# Changing an antibody Fv against Klebsiella pneumoniae tripeptide aminopeptidase

The binder covers a largely helical surface of tripeptide aminopeptidase from Klebsiella pneumoniae, where charged side chains lie among leucines and a tryptophan, with loops along the edge. Nothing here has been made or assayed, so all structures and effects on binding are predictions.

Target sequence: MDKLLERFLQYVSLDTQSKPGVRQVPSTEGQWKLLRLLQAQLEEMGLVKVTLSEKGTVMGTLPANVEGDIPAIGFISHVDTSPDFSGKNVNPQIVENYRGGDIALGIGDEVLSPVMFPVLHQLLGQTLITTDGKTLLGADDKAGIAEIMTALATLQAKNIPHGDIRVAFTPDEEVGKGAKHFDVEAFDAPLGLYRRRRRGSANWSLKTSTPPR

Starting Fv: VH: DVQLQESGPSLVKPSQTLSLTCSVTGDAITSNTWSWIRKFPGNRLEYMGYVNRNGDADYNPSLKSRISITRDTSKNQYYLDLNSVTTEDTATYYCANKALDYWGQGTLVTVSA VL: DIVLTQSPATLSVTPGNSVSLSCRASQSDYAIVHWYQQKSHESPRLLIKYDFLVHSGIPSRFSGSGSGTDFTLSINSVETEDFGMYFCQQHHNRQYTFGGGTKLEIK

Predicted starting complex, target first:
Amino acid sequence: MDKLLERFLQYVSLDTQSKPGVRQVPSTEGQWKLLRLLQAQLEEMGLVKVTLSEKGTVMGTLPANVEGDIPAIGFISHVDTSPDFSGKNVNPQIVENYRGGDIALGIGDEVLSPVMFPVLHQLLGQTLITTDGKTLLGADDKAGIAEIMTALATLQAKNIPHGDIRVAFTPDEEVGKGAKHFDVEAFDAPLGLYRRRRRGSANWSLKTSTPPR
Amino acid sequence: DVQLQESGPSLVKPSQTLSLTCSVTGDAITSNTWSWIRKFPGNRLEYMGYVNRNGDADYNPSLKSRISITRDTSKNQYYLDLNSVTTEDTATYYCANKALDYWGQGTLVTVSA
Amino acid sequence: DIVLTQSPATLSVTPGNSVSLSCRASQSDYAIVHWYQQKSHESPRLLIKYDFLVHSGIPSRFSGSGSGTDFTLSINSVETEDFGMYFCQQHHNRQYTFGGGTKLEIK
Repeated sequence: MDKLLERFLQYVSLDTQSKPGVRQVPSTEGQWKLLRLLQAQLEEMGLVKVTLSEKGTVMGTLPANVEGDIPAIGFISHVDTSPDFSGKNVNPQIVENYRGGDIALGIGDEVLSPVMFPVLHQLLGQTLITTDGKTLLGADDKAGIAEIMTALATLQAKNIPHGDIRVAFTPDEEVGKGAKHFDVEAFDAPLGLYRRRRRGSANWSLKTSTPPR
Repeated sequence: DVQLQESGPSLVKPSQTLSLTCSVTGDAITSNTWSWIRKFPGNRLEYMGYVNRNGDADYNPSLKSRISITRDTSKNQYYLDLNSVTTEDTATYYCANKALDYWGQGTLVTVSA
Repeated sequence: DIVLTQSPATLSVTPGNSVSLSCRASQSDYAIVHWYQQKSHESPRLLIKYDFLVHSGIPSRFSGSGSGTDFTLSINSVETEDFGMYFCQQHHNRQYTFGGGTKLEIK
């Protein structure tokens, strides 16, 4: 199984739904479980300075593997899913080699149609992961988490030259608290912050910018 | 596949230094964090510490004053040194990666006069 | 620090029956627990990661669950090769802590 897909399925299996109107951050226990899982995985991958803050932010650094004063690059994703739909008992559906046309969602009559969602025309020949139509898959941003973690593993396995790479995973983005408690100074990524990739795309974008608020 | 193999003495006298080697194949020593674990008579497991990708080590606080974990990237090996051993350090010693999904076969080290 | 207490210390079972092994943390710390099997004269073998994820190559009769301070390893329809020691383990302050173990033996 593709390691990217394997990680994605692992992360969506945890219910990390955020909850509006709660003062506590993270707003739900499920977010803590995914944050601790990510903390452990970063440590297992050999990242250094791995922390989980009292406000539920995981941070870690993949140390440079080249000499020189190369500026660090940062990647950020959030762990929570929208409070609007259940994140329990997610039943993902895998559509290999998408040929176009409607995609049936589970046993109902619900479909994803290219007529309603023209972006599907850009996904021909790709493997797609959908919900069963009854639960929120949480691709935003558990796909981003899986992509970051897979990129870290790939850089190490292929010994690709890089400077310091900072990663962060944050809670409660879907309820407007994603950047509220983020410690920009502790993150220490002067060249930029990963912006979330486009929906349905595996491409990565890097910018020289400060983290969003 | 990653394979780990412990080597070193099976008998060490009290007050001496216990020194073990773990040889790693199937992965570069610099690509992971590597651990030492021991199992005492009576089936108690103790995590001893690790050496990370930068060559930095972190240790179980109960051992911090007498343990050293180091590596040699040219030999693809990492090492355990445990100073001032007593009979209570008699155990089977394992090397493993940080995820603890690859383990060596273990080596029994007996500390006795 | 967190202490992991496994119970029972020994569990006798007739092959074909199902069992549950308990691991209890001394305090709730949003702990994530891993499970290992160790047979006589063998190295520990990872069974379950992150409470519930069955490791590659582990039979589907093994499952894990838990929350708070209480974690369970379940074995449906125990087979003769399943007898041995079982350990739970969790991460605390960048170090690992193991439970005292449960011996699964033939009844």

Numbering runs sequentially along each chain, without an antibody numbering scheme. Binder residues are marked VH or VL, and unmarked residues belong to the target. Each design makes one change to the best design so far and is compared with it.

## VL Tyr30His

VL Tyr30His is predicted to strengthen binding and is carried forward. In CDR-L1, the tyrosine rests against Glu29, Trp32 and Arg36. Histidine gives up the Arg36 contact but keeps the other two and adds a hydrogen bond to Glu29. The gain may come from a smaller ring that can both pack and reach the carboxylate.

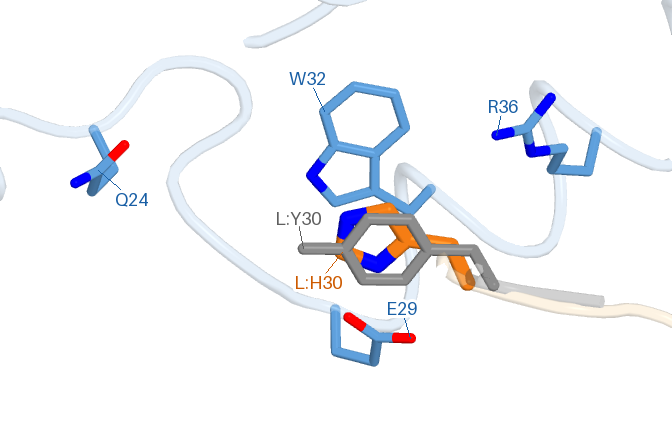
VL Tyr30His, with the old side chain in gray, the new one in orange and target residues Glu29, Trp32 and Arg36 in blue. Only one of the repeated predictions is pictured each time, with dashes for its possible hydrogen bonds; the text follows the consensus of the predictions, so the two can differ.

## VH Asn32His

The VH Asn32His design is inferior by the score. This CDR-H1 asparagine only grazes Glu44 and Gly46, and histidine finds no lasting partner. VL His30 gains a hydrogen bond to Trp32, so the contacts leave the decline largely unexplained.

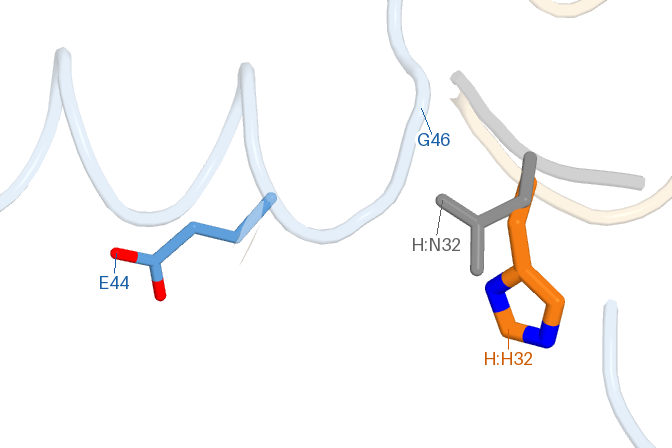
VH Asn32His near Glu44 and Gly46.

## VH Asn54Asp

Predicted binding is about the same with VH Asn54Asp, and the change is not kept. Both side chains lie against Val48 from CDR-H2, as their similar shapes would suggest. Elsewhere, VL His91 picks up a contact with Glu43.

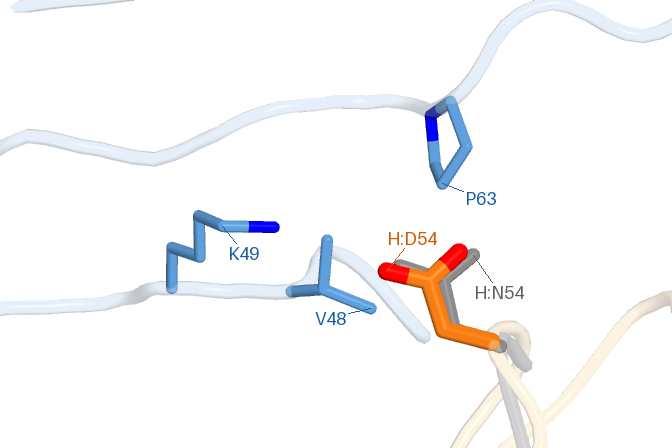
VH Asn54Asp beside Val48, Lys49 and Pro63.

## VL Ile32Leu

VL Ile32Leu is predicted to weaken binding. The CDR-L1 isoleucine sits against Lys33 and Arg36, and leucine reaches Leu37 as well. However, hydrogen bonds disappear between VH Arg53 and Gln156 and between the VL Ala31 backbone and Lys33, while the VL Gly66 backbone gains one to Lys33. The different branching may disturb how the Fv sits on the helix.

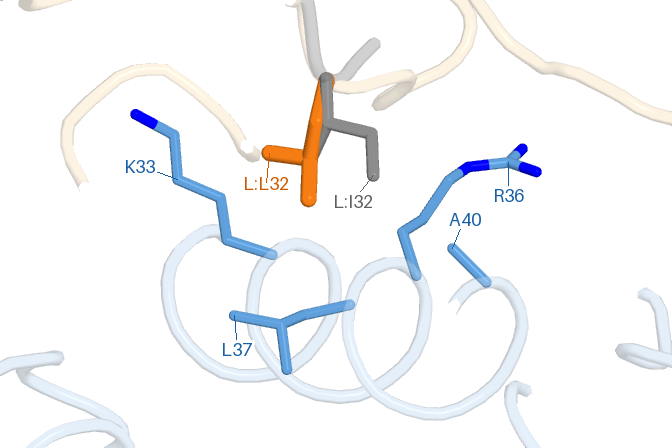
VL Ile32Leu among Lys33, Arg36 and Leu37.

## VH Asn54Tyr

The score hardly moves with VH Asn54Tyr, so asparagine stays. The ring keeps the Val48 contact and extends to Pro63, and VL His30 gains a hydrogen bond to Trp32. This loop edge seems to have room for bulk without rewarding it.

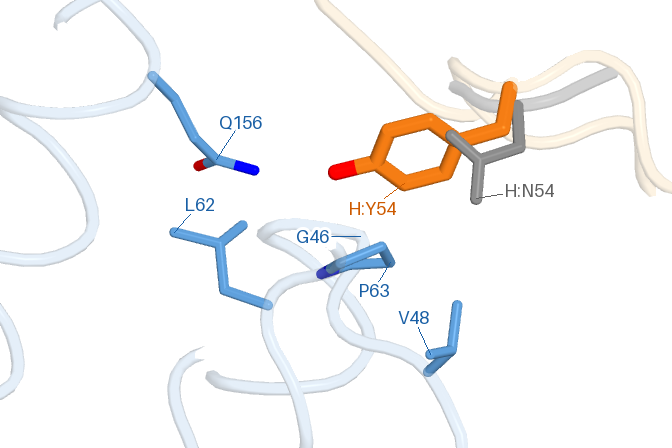
VH Asn54Tyr near Val48 and Pro63, with the old binder overlaid on the new pose.

## VL Arg94His

With VL Arg94His, the design is superior by the score and becomes the best design so far. The CDR-L3 arginine only brushes Glu43, despite their opposite charges. Histidine settles against Glu43 and Val50 and hydrogen-bonds to the Val50 backbone. VL Tyr50 also gains packing with Glu44, and VL His91 with Glu43. A compact polar ring appears to fit here better than a long, flexible cation.

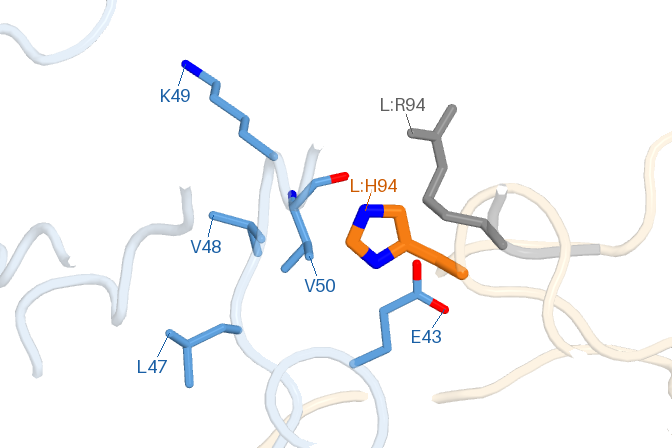
VL Arg94His beside Glu43, Lys49 and Val50.

## VH Asn54Asp with VL His94 in place

In this background, VH Asn54Asp is predicted to weaken binding. The asparagine now hydrogen-bonds to the Ala64 backbone. Aspartate trades that bond for contact with Val48 and a salt bridge to Lys49, while VL Tyr50 loses its packing with Glu44 and VL His94 with Val50. The earlier replacements had no Ala64 bond to break, which may be why they cost nothing.

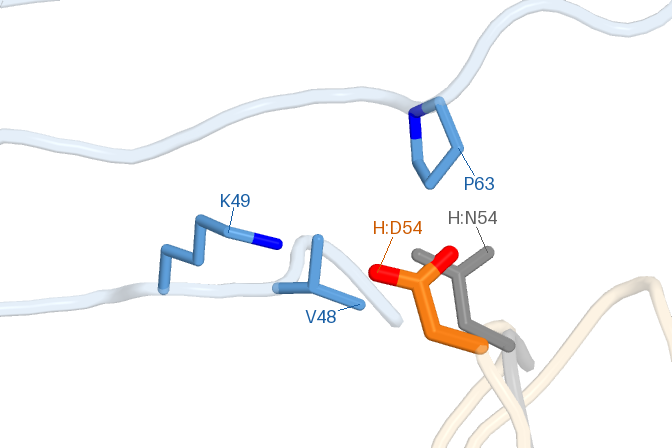
VH Asn54Asp near Val48 and Lys49, with the old binder overlaid on the new pose.

## VL Tyr50Asn

VL Tyr50Asn makes the design far inferior by the score. From CDR-L2, the tyrosine spans Leu37, Ala40, Gln41 and Glu44, and hydrogen-bonds to Glu44. Asparagine reaches only Leu37. The salt bridge from VL Lys49 to Glu44 also goes, as do the packing of VL His91 on Glu43 and the VL His94 bond to Val50. New contacts, from VH Lys98 to Glu43 and VL Phe52 to Ser13, do not compensate. The ring probably supports the interactions around it.

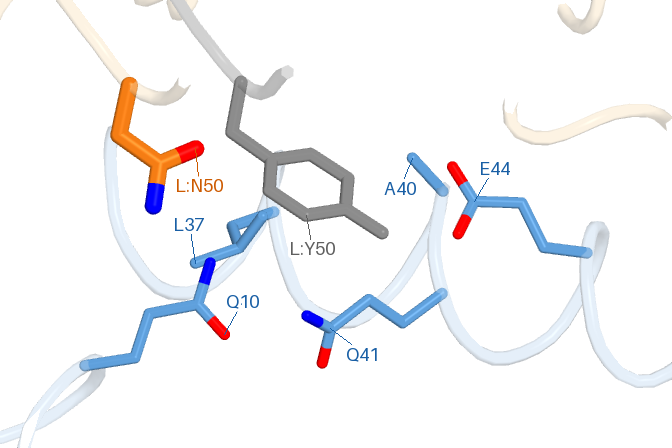
VL Tyr50Asn facing Leu37, Ala40, Gln41 and Glu44.

## VH Ser31Arg

Binding is predicted to weaken with VH Ser31Arg. The CDR-H1 serine hydrogen-bonds to Asn159, whereas arginine only skims Met45, Gln156 and Asn159. VH Arg53 gains contact with Val48, but VL Tyr50, VL His91 and VL His94 each lose some packing. The long, charged side chain may be hard to seat without unsettling the rest of the Fv.

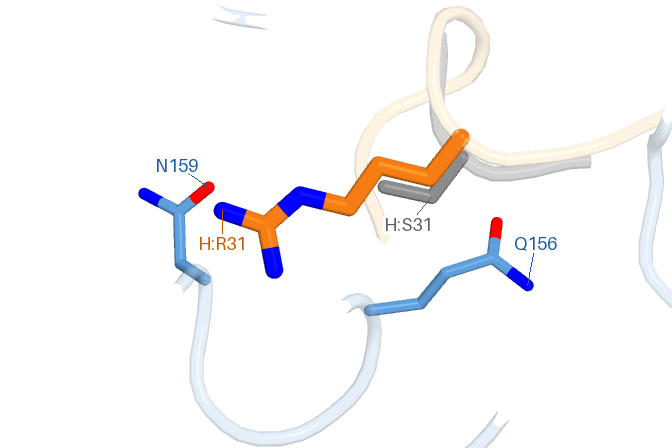
VH Ser31Arg near Gln156 and Asn159, with the old binder overlaid on the new pose.

## VL His91Phe

By the score, VL His91Phe is inferior to the best design so far. This CDR-L3 histidine contacts Ala40, Glu43 and Glu44 and hydrogen-bonds to Glu43. Phenylalanine lies against Gln39 and Glu43 but has no polar group to make that bond. VH Lys98 gains a salt bridge to Glu43, while VL His94 loses its hold on Glu43 and Val50. This acidic patch seems to need a polar ring.

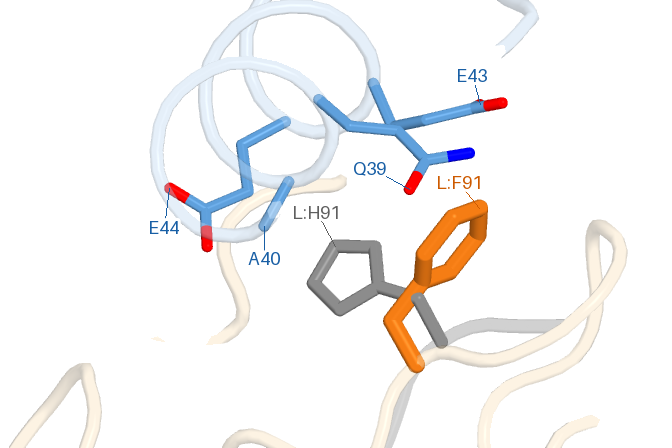
VL His91Phe beside Gln39, Ala40, Glu43 and Glu44.

## VL Leu53Phe

VL Leu53Phe is predicted to strengthen binding, and it joins the two histidine changes in the best design so far. The CDR-L2 leucine touches only Gln10, while phenylalanine also reaches Leu14 and Leu37. Covering these nonpolar side chains plausibly explains the gain. VH Ser31 also acquires a hydrogen bond to the Gln156 backbone.

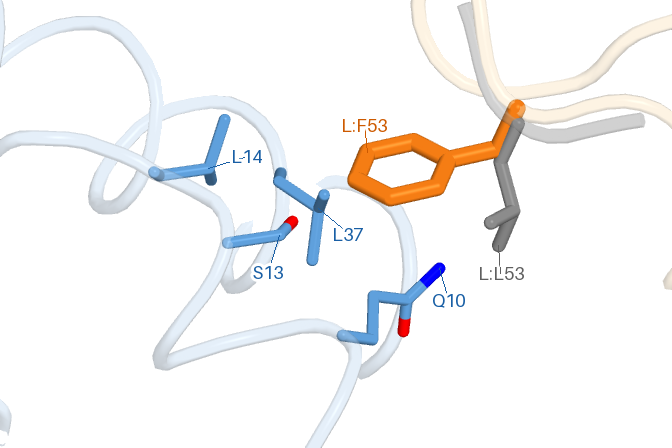
VL Leu53Phe among Gln10, Leu14 and Leu37.

## VL Tyr50Val

VL Tyr50Val is predicted to weaken binding greatly. Like asparagine, valine keeps only Leu37, giving up Ala40, Gln41 and the bond to Glu44. The pose shifts, and VH Thr30 and VH Ser31 lose hydrogen bonds to Gln156, Ala157 and Asn159, while CDR-H2 makes new contacts with Gly46, Val48 and Gln156. Since short polar and short nonpolar side chains both fare badly, tyrosine's reach is probably what matters.

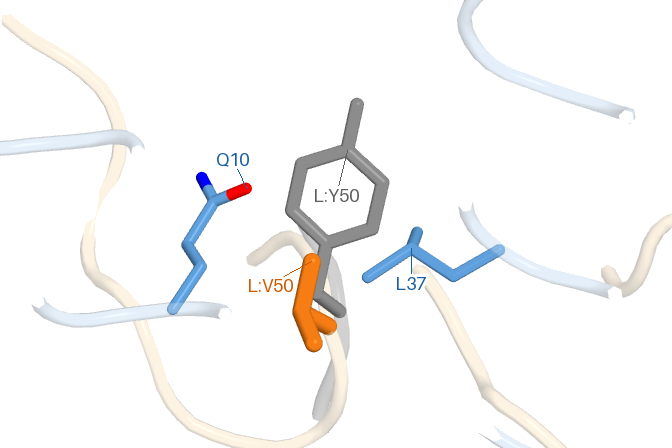
VL Tyr50Val near Gln10 and Leu37, with the old binder overlaid on the new pose.

## VH Ser31Thr

VH Ser31Thr leaves predicted binding essentially unchanged and is not kept. By now the serine touches Ala157 and hydrogen-bonds to Asn159 and to the backbones of Gln156 and Ala157. Threonine retains only the Ala157 contact, which suggests that those bonds contribute little.

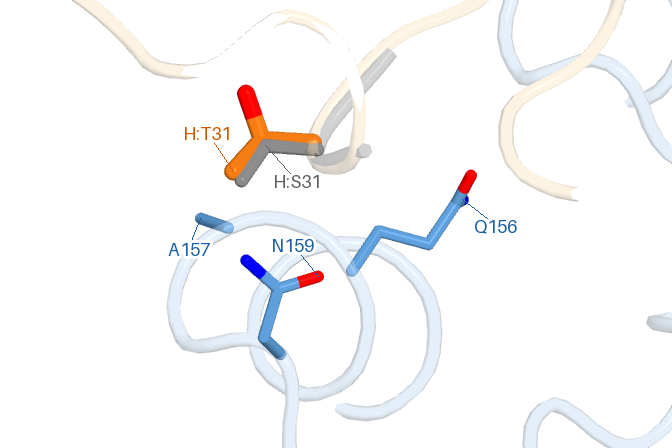
VH Ser31Thr beside Gln156, Ala157 and Asn159.

## VH Ser31Leu

The VH Ser31Leu design is about level by the score, so serine remains. Leucine replaces the serine's hydrogen bonds with packing against Asn159. VH Thr30 loses its bond to Asn159, and VH Thr33 its contact with Gly46. Tolerance of leucine suggests that arginine's cost comes from its length or charge more than from a lost hydroxyl.

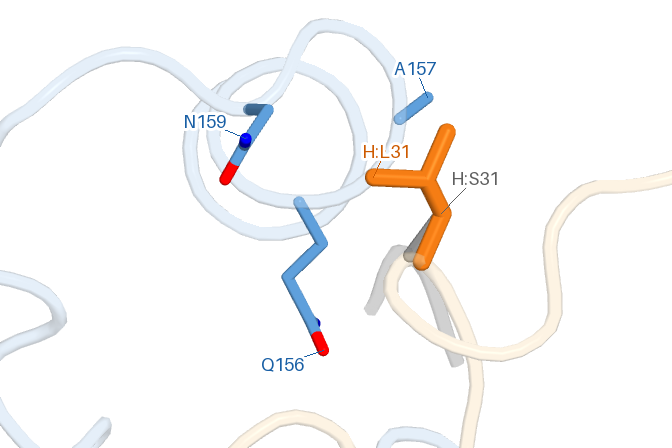
VH Ser31Leu beside Gln156, Ala157 and Asn159.

## VL Tyr96Asn

Weaker binding is predicted for VL Tyr96Asn. The CDR-L3 tyrosine makes only glancing contact with Glu44, and asparagine has no stable target contact. VH Thr30 and VH Ser31 lose hydrogen bonds to Gln156, Ala157 and Asn159, while CDR-H2 gains packing with Gly46, Val48 and Pro63. Direct contacts explain little here. The ring may instead help hold VH and VL in register.

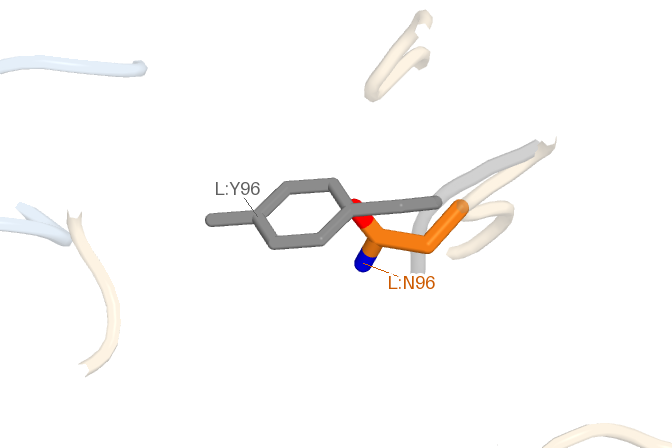
VL Tyr96Asn, with the old binder overlaid on the new pose and no target residue close enough to draw.

## VH Arg53Leu

VH Arg53Leu gives a design that is inferior by the score. The CDR-H2 arginine lies against Gln156 and hydrogen-bonds to His162. Leucine touches Gly46, Pro63 and Gln156 but cannot make that bond. The VL Ala31 backbone regains a bond to Lys33, while VH Thr30 and VH Ser31 lose bonds to Gln156, Ala157 and Asn159. A long side chain with a polar tip seems to suit this site better than extra nonpolar packing.

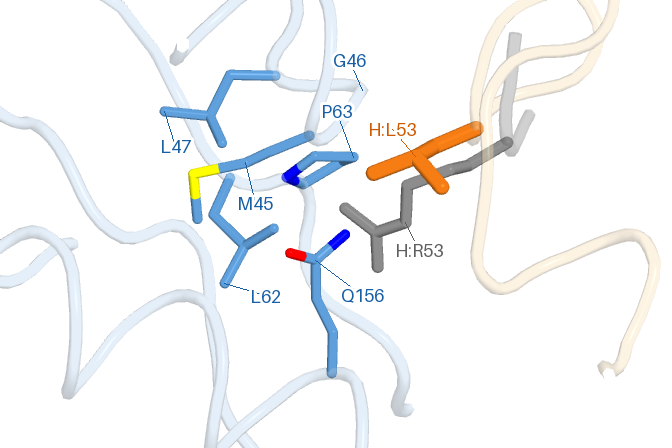
VH Arg53Leu near Gly46, Pro63 and Gln156, with the old binder overlaid on the new pose.

## The resulting Fv

The best design overall carries VL Tyr30His, VL Arg94His and VL Leu53Phe, with VH unchanged. It is far superior to the starting Fv by the score, and its interface is modelled with confidence.

Final Fv: VH: DVQLQESGPSLVKPSQTLSLTCSVTGDAITSNTWSWIRKFPGNRLEYMGYVNRNGDADYNPSLKSRISITRDTSKNQYYLDLNSVTTEDTATYYCANKALDYWGQGTLVTVSA VL: DIVLTQSPATLSVTPGNSVSLSCRASQSDHAIVHWYQQKSHESPRLLIKYDFFVHSGIPSRFSGSGSGTDFTLSINSVETEDFGMYFCQQHHNHQYTFGGGTKLEIK

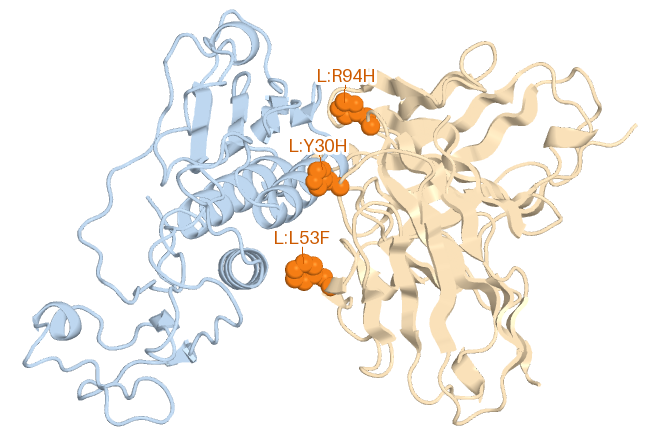
The whole final complex, with the target in pale blue, the binder in pale orange and the side chains that differ from the start as orange spheres.

## What this target wants from a binder

The predictions favor VL rings along the helix that runs from Glu29 to Glu44. VL Tyr50 matters most among the positions changed, spanning Leu37 to Glu44 and bonding to the latter. Histidines suit the acidic sites, with VL His30 at Glu29, VL His91 at Glu43, and VL His94 between Glu43 and the Val50 backbone. The nonpolar patch of Leu14 and Leu37 favors the broad ring of VL Phe53. Salt bridges from VL Lys49 to Glu44 and VL Asp51 to Lys33 flank these contacts, although neither position is varied.

In VH, the predictions favor Arg53 reaching the target's His162, and Asn54 where it can bond to the Ala64 backbone. VH position 31 accepts serine, threonine or leucine.

They disfavor short side chains at VL 50, a nonpolar ring at VL 91, leucine at VL 32 or VH 53, arginine at VH 31 and histidine at VH 32. VL Tyr96 is worth keeping despite its slight contact with the target. An added contact or salt bridge tends not to help when established interactions elsewhere are lost with it.